Reshaping a nanobody against a FeoA family protein

The target is a FeoA family protein from Eggerthellaceae, possibly just one domain of it, and the binder is a 122-residue nanobody. Every structure and binding outcome here is a computed prediction, with nothing measured.

Target sequence: MKLSDARTGSAHTITACHASGPARARLDSLGLVVGERVDVLSSSWAGLILEIKGSRLALCKAVADTMEVSA

Starting design: QVQLQESGGGLVQAGGSLRLSCAVSGSISDIALTGWYRQAPGKQREFVASIDDDGTTYYRDSVKGRFTISRDNAKNTVYLQMNSLKPEDTAVYYCNAFRDAVALGGGQWIYWGQGTQVTVSS

Backbone model:
Amino acid sequence: MKLSDARTGSAHTITACHASGPARARLDSLGLVVGERVDVLSSSWAGLILEIKGSRLALCKAVADTMEVSA
Amino acid sequence: QVQLQESGGGLVQAGGSLRLSCAVSGSISDIALTGWYRQAPGKQREFVASIDDDGTTYYRDSVKGRFTISRDNAKNTVYLQMNSLKPEDTAVYYCNAFRDAVALGGGQWIYWGQGTQVTVSS
């Protein structure tokens, strides 16, 4: 499923990332890589607030659309 | 910091056209999404259209086929071409931009312009 479709309060594992170039490098540096667990703290029209390895990130909808997670 | 400057709003007859521009400047290397929202008096701000850094476009259903969003990367400017305008399109149109991802406490995630008025008369 796409990360952008994940519900508030859910937890998932990243299974694919389709971002490329500098955007992919930035996501990698923030820990948003294939195989990583993410907790969805909130999901809204603007994007998601995630927790990953104890850190909290805001992720815009367009970028969340490029990421796939386990159901 | 990211600055957004809208232009191109105005008064137009129903069925007419306008083109809005949003000049984007500052630290823009990690802007992943730029777009347009609108707000009519007494209503909530609503999504209109957006374009991502890959060139993928997104539209509110009620504007599909009438509005076209595009970007000129050389000028760092996003355009909203509005055709077949209707009185219900009357609103203040806001440009906005999103960074791709931001650690909380790591800076501003979402940027807004000041807005430009679009008025469609019947």

Numbering runs sequentially along each chain, with no antibody scheme. The starting design sits on the target mainly through CDR3. Its Asp100, Val102 and Leu104 make backbone hydrogen bonds to the target's Cys60, Ala58 and Arg56 respectively, following a strand into the next loop. Asp100 also forms a salt bridge with the target's helical Arg26, which Asp30 of CDR1 touches too. The binder's Tyr37, Phe98 and Trp109 gather around the target's loop from Trp45 to Gly47, while Asp52 of CDR2 rests against the target's Ala62.

Each mutant is built on the running best, initially this design, and compared with it. All changes are in the binder.

1. Does p.Leu33Ile sacrifice binding strength? Yes, predicted strength falls, and the starting design stays. Leu33, in CDR1, only grazes the target's Ala62. Isoleucine is just as greasy but branches closer to the backbone. The mutant has no reliable modelled position on the target, so contacts cannot explain the loss.

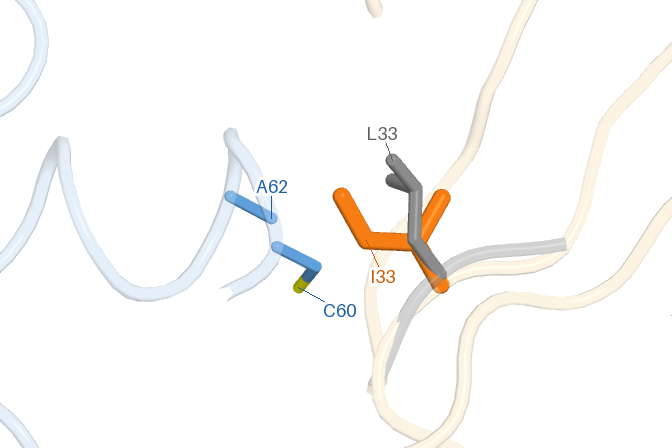
p.Leu33Ile laid onto the earlier pose near target Cys60 and Ala62, with the old side chain gray, the new one orange and target residues blue. Throughout, dashed lines are the polar contacts of just the one model drawn; the text goes by what most predictions agree on, which may be fewer bonds.

2. Should we expect p.Asp52Trp to boost binding? No, expect a steep decline, so the change is dropped. Asp52 lies against the target's Ala62, and with tryptophan there the complex cannot be modelled with confidence. A large ring may be hard to accommodate among this design's neighbouring side chains.

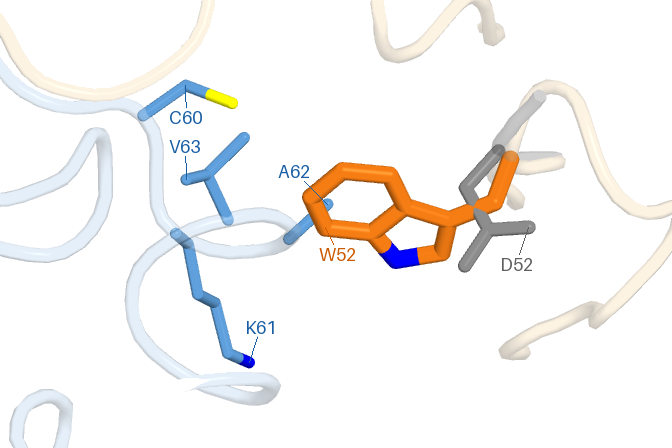
p.Asp52Trp laid onto the earlier pose beside target Cys60, Lys61, Ala62 and Val63.

3. What does p.Ala101Val/p.Ala103Arg do to the strength of the complex? It is predicted to strengthen it, and this mutant becomes the running best. Both CDR3 alanines merely skim the target. Val101 now nestles among the target's Leu27, Leu30 and Leu59, while Arg103 lies along its Leu30 and Leu57 and hydrogen bonds to its Ser55. The binder's Asp30 loses touch with target Arg26. Covering those leucines plausibly helps, though this mutant cannot divide the credit between its changes.

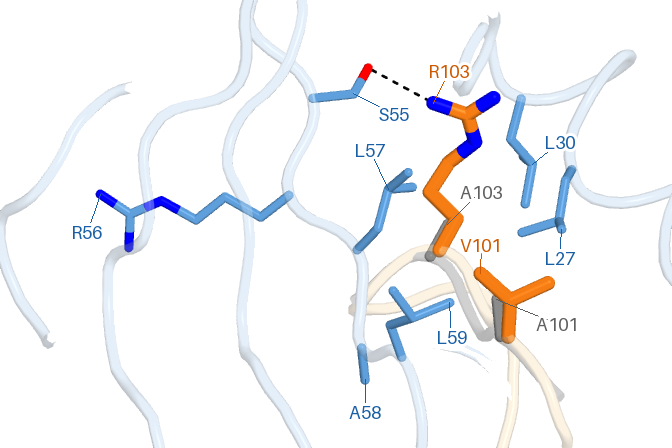
p.Ala101Val/p.Ala103Arg with target Leu27, Leu30 and Ser55 through Leu59.

4. Is p.Val102Ile better, worse or a tie? A predicted tie, and valine stays. Either residue hydrogen bonds to the target's Ala58 through the backbone, and the extra carbon finds no new partner. Elsewhere, the binder's Asp30 regains target Arg26 and its Leu33 slips off target Ala62.

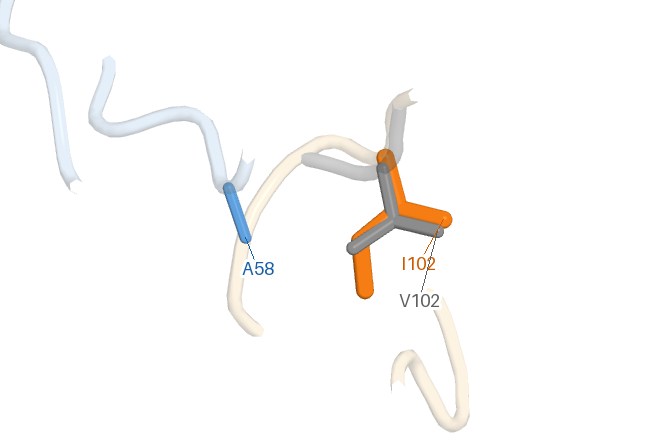
p.Val102Ile beside target Ala58.

5. Does p.Val102Lys improve recognition of the target? No, predicted recognition is much worse, and the mutant is set aside. Lysine could in principle keep the backbone bond to the target's Ala58, yet no dependable pose emerges. Valine and isoleucine both branch near the backbone and favor extended strands, so a flexible, charged replacement may unsettle this stretch of CDR3.

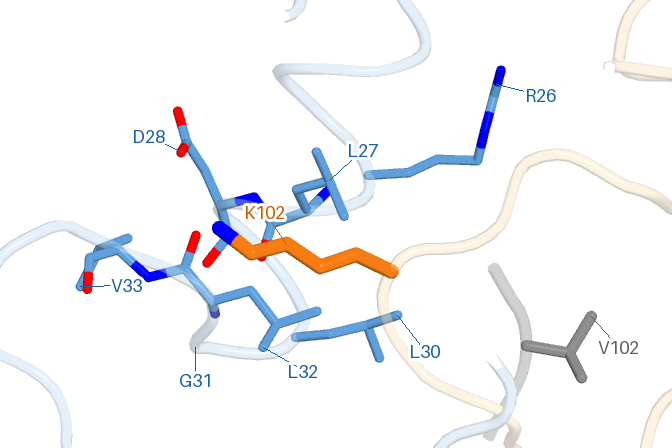
p.Val102Lys laid onto the earlier pose, with target residues including Arg26, Leu27 and Leu30.

6. Does p.Ser50Asp/p.Leu104Phe leave affinity intact? No, predicted affinity drops sharply, and neither change is kept. Ser50, in CDR2, brushes the target's Trp45. Leu104 fits against the target's Ile49, Arg56, Leu57 and Ala58, besides bonding to the Arg56 backbone. The mutant cannot be placed reliably, and either a charge beside the tryptophan or a rigid ring on the strand could be responsible.

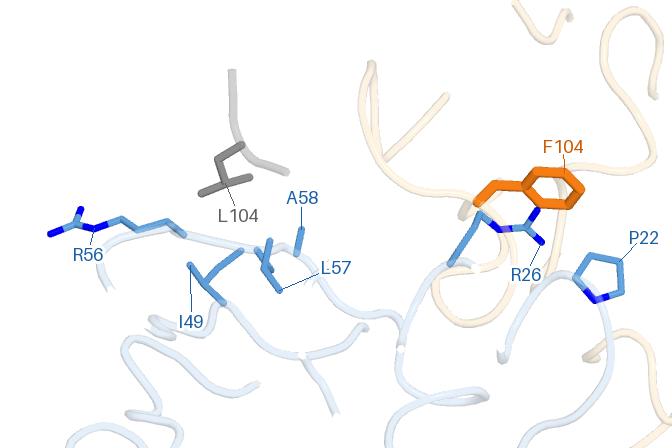
p.Leu104Phe laid onto the earlier pose near target Ile49, Arg56, Leu57 and Ala58.

7. Does p.Ser29Glu cost binding strength? No, predicted strength is preserved, but without a gain the running best stands. Glutamate in CDR1 might seem a natural partner for the target's Arg26, yet it stays as peripheral as the serine and forms no salt bridge. The binder's neighbouring Asp30 does return to that arginine.

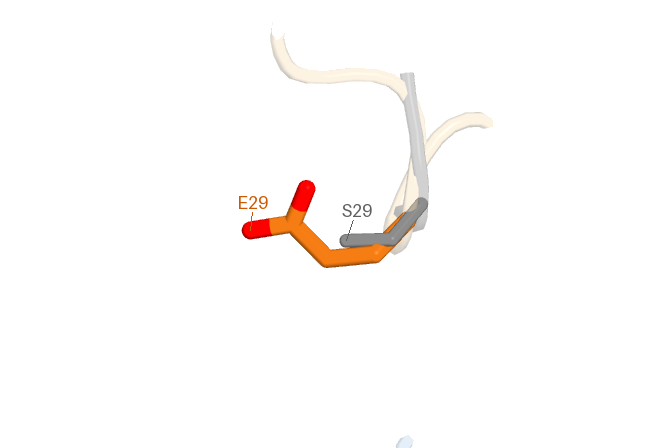
p.Ser29Glu, with no target residue close enough to be drawn.

8. Is p.Arg99Pro/p.Asp100Ala likely to boost binding? No, a large decline is predicted, and the pair is discarded. Arg99 hardly reaches the target's Cys60, but Asp100 bonds to that residue's backbone and pairs with target Arg26. Alanine cannot form the salt bridge, and proline restricts the CDR3 backbone right beside it. Either could explain why no convincing pose is found.

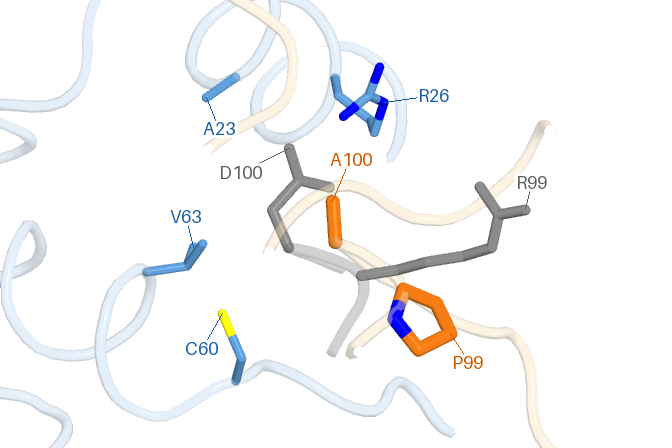
p.Arg99Pro/p.Asp100Ala with target Ala23, Arg26, Cys60 and Val63.

9. How does p.Phe98Met/p.Val101Ala affect the strength of the complex? It weakens the modelled complex, so the running best holds. Met98 keeps the target's Ala46 and Cys60 but loses its Trp45, and Ala101 keeps target Leu59 but loses Leu27 and Leu30. The binder's Phe47 also leaves Trp45, and its Arg103 no longer bonds to target Ser55. New contacts from the binder's Asp30 and Trp109 apparently cannot offset thinner coverage of both hydrophobic patches.

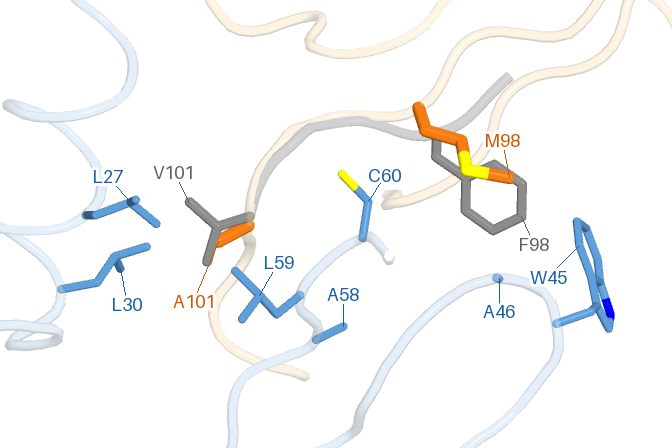
p.Phe98Met/p.Val101Ala with target Leu27, Leu30, Trp45, Ala46, Leu59 and Cys60.

10. Does p.Leu33Ile/p.Asp52Trp come out better, worse or tied? Better in the prediction, making it the new running best. Ile33 adds the target's Cys60 to the Ala62 contact that leucine had. Trp52 spreads across the target's helical Lys61, Ala62 and Asp65, where aspartate had only a glancing contact. The binder's Asp30, Asp100 and Trp109 pick up target Arg26, Val63 and Ala46 respectively, while its Phe47 leaves target Trp45. Each change hurt when made alone in the starting design. They may accommodate each other, or the altered CDR3 may now hold a pose that can use them.

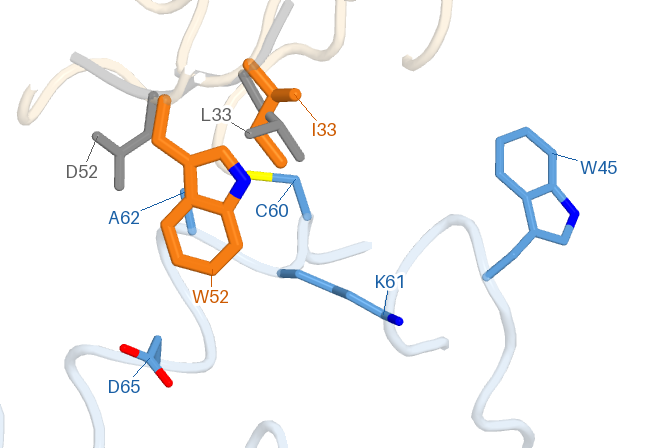
p.Leu33Ile/p.Asp52Trp with target Trp45, Cys60, Lys61, Ala62 and Asp65.

11. Does p.Trp52Asp/p.Asp53Thr give improved recognition? No, modelled recognition worsens, and Trp52 remains. Aspartate at 52 gives up the target's Lys61 and Asp65 and scarcely reaches its Ala62, while the binder's Asp100 loses target Val63. Position 53 has no lasting target contact with either residue. That makes the missing ring the likelier cause, although the changes are not separated.

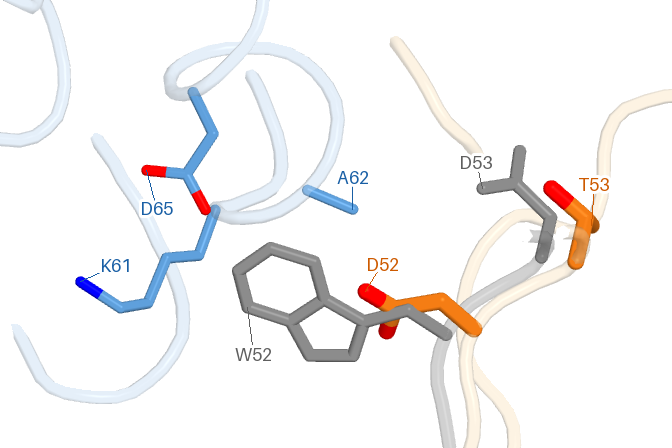
p.Trp52Asp/p.Asp53Thr by target Lys61, Ala62 and Asp65.

12. Does affinity survive p.Phe98Tyr/p.Val101Asp? No, computed affinity plunges, and the running best is unchanged. Phe98 sits against the target's Trp45, Ala46 and Cys60, and Val101 among its leucines. The mutant brings a hydroxyl to the former patch and a charge to the latter, and has no trustworthy pose. Burying aspartate among leucines is probably costly, but tyrosine's share is unknown.

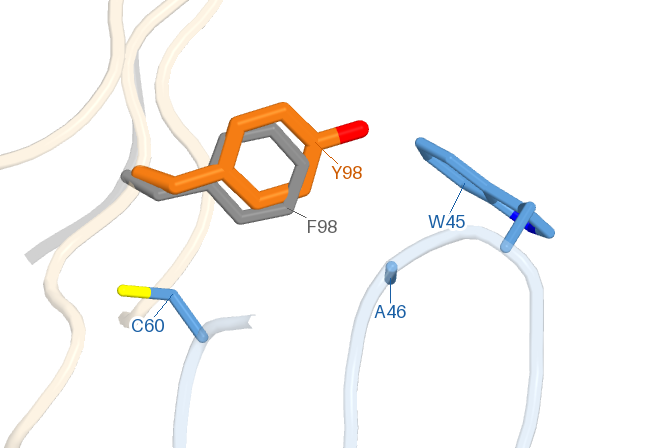
p.Phe98Tyr laid onto the earlier pose with target Trp45, Ala46 and Cys60.

13. Does p.Asp100Phe/p.Leu104Met give up binding strength? Yes, a great deal by prediction, so both changes are dropped. Asp100 links the target's Arg26, Cys60 and Val63, and Leu104 lies on the target's strands around Ile49 and Arg56. Phenylalanine adds bulk while removing the salt bridge's acid, and methionine is more flexible than leucine. With no settled pose to inspect, neither can be singled out.

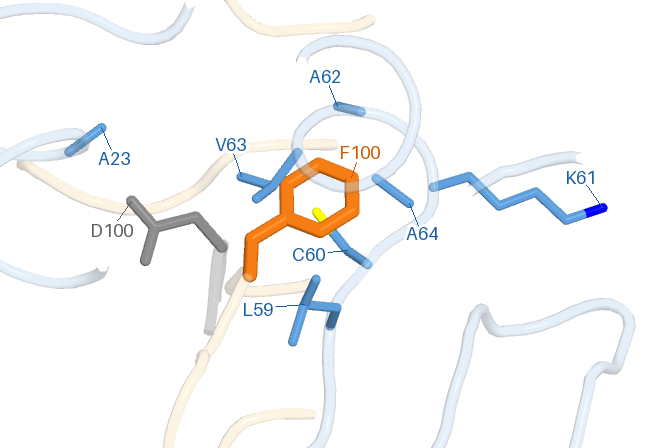
p.Asp100Phe laid onto the earlier pose near target Ala23 and Leu59 through Ala64.

14. Can we expect a boost from p.Ile110Tyr? Yes, a boost is predicted, and this mutant takes over as the running best. Ile110, late in CDR3, only skims the target's Trp45 and Ala46, whereas tyrosine settles against both. The binder's adjacent Trp109 also gains target Ile49. A broad aromatic face seems well suited to covering this tryptophan-bearing loop.

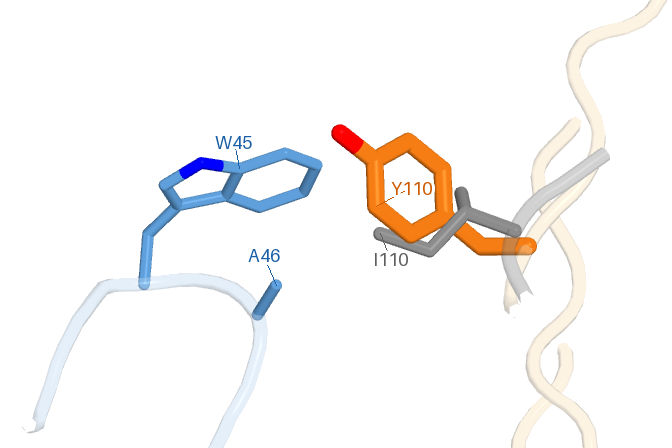
p.Ile110Tyr beside target Trp45 and Ala46.

15. What does p.Ile33Asp do to the complex's strength? Nothing notable in the prediction, and isoleucine is retained. Ile33 rests against the target's Cys60, Lys61 and Ala62, while aspartate only brushes Cys60 and Ala62. The contacts alone would suggest a loss, so this packing appears dispensable in the present design.

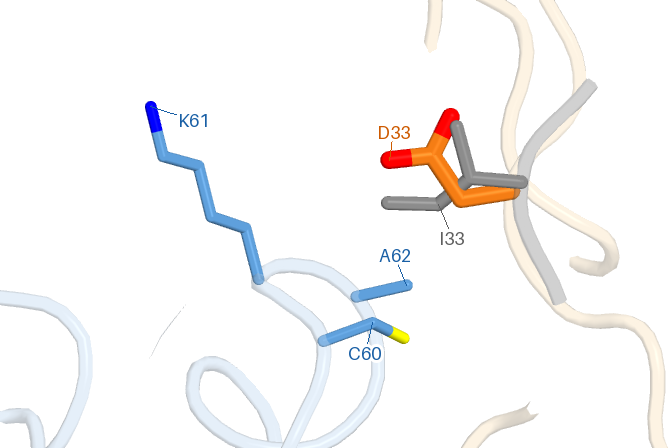
p.Ile33Asp near target Cys60, Lys61 and Ala62.

16. Where does p.Asp53Ala/p.Leu104Phe land: better, worse or tied? Far worse by prediction, and it is not carried forward. Asp53 is at the fringe of the target's Ala62, whereas Leu104 contacts its Ile49 and Arg56 and bonds to the strand's backbone. No firm pose results. Phe104 also featured in mutant 6, which casts suspicion on the ring, though it is never tried alone.

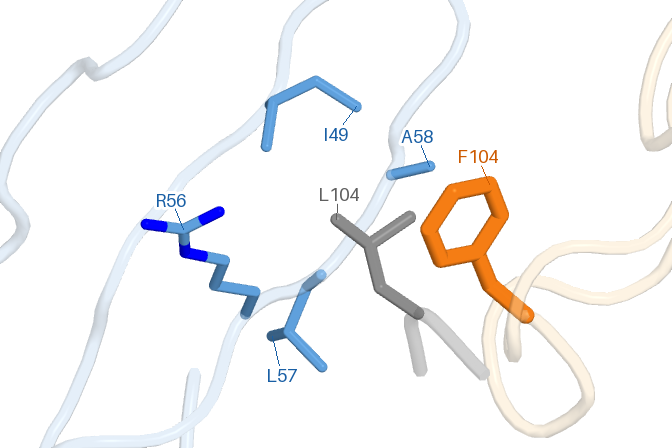
p.Leu104Phe with target Ile49, Arg56, Leu57 and Ala58.

17. Does p.Val101Ala sharpen recognition of the target? No, predicted recognition becomes far worse, and valine stays. Alanine keeps the target's Leu59 but cannot reach its Leu27 or Leu30. The binder's Arg103 gains contact with that Leu30, and its Ile33 loses target Lys61. This change isolates position 101, and suggests that valine's methyl groups matter because they fill the space among the leucines.

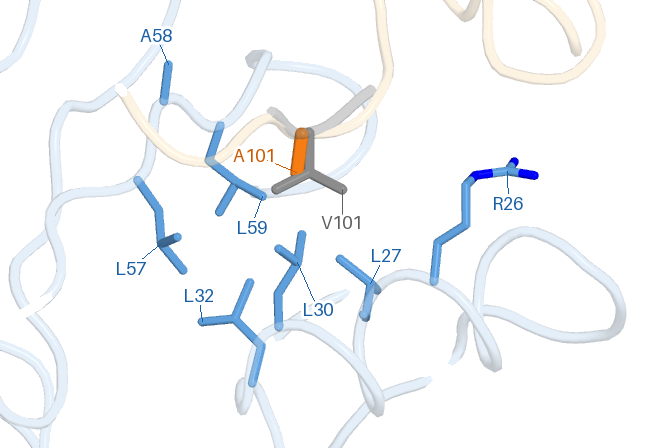
p.Val101Ala among target residues including Leu27, Leu30 and Leu59.

The best design overall is mutant 14, which carries p.Leu33Ile/p.Asp52Trp/p.Ala101Val/p.Ala103Arg/p.Ile110Tyr. It is predicted to bind far better than the start, and its interface is modelled with confidence.

Final design: QVQLQESGGGLVQAGGSLRLSCAVSGSISDIAITGWYRQAPGKQREFVASIWDDGTTYYRDSVKGRFTISRDNAKNTVYLQMNSLKPEDTAVYYCNAFRDVVRLGGGQWYYWGQGTQVTVSS

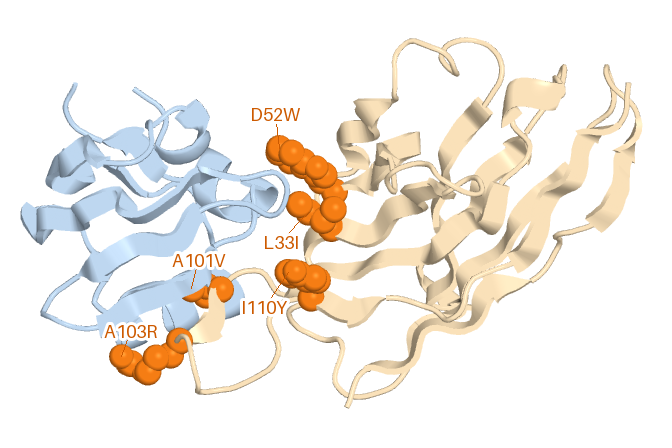
The whole final complex, with the target pale blue, the binder pale orange and side chains that differ from the start as orange spheres.

For this target, the predictions favor a CDR3 that hydrogen bonds along the backbone from target Arg56 to Cys60, with fitted side chains on either side. The clearest preference is valine at binder position 101, filling the patch of target Leu27, Leu30 and Leu59. Position 102 takes valine or isoleucine. The favored designs also keep Asp100 for the target's Arg26, Arg103 for its Ser55 and Leu57, and Leu104 for its Ile49 and Arg56, though these are only ever changed in pairs with other positions.

Around the target's Trp45 loop, the predictions favor aromatics: the binder's Tyr110 alongside Phe98, Trp109 and the framework's Tyr37 and Trp112. Binder Trp52 suits the helix from target Lys61 to Asp65, but only in the context that includes Ile33 and the altered CDR3. Binder position 29, and position 33 in the final design, tolerate an acid without benefit.

The predictions argue against shrinking binder position 101 or putting lysine at 102. On the less certain evidence of paired changes, they also disfavor a charge at 101, losing the acid at 100, and replacing Phe98 or Leu104.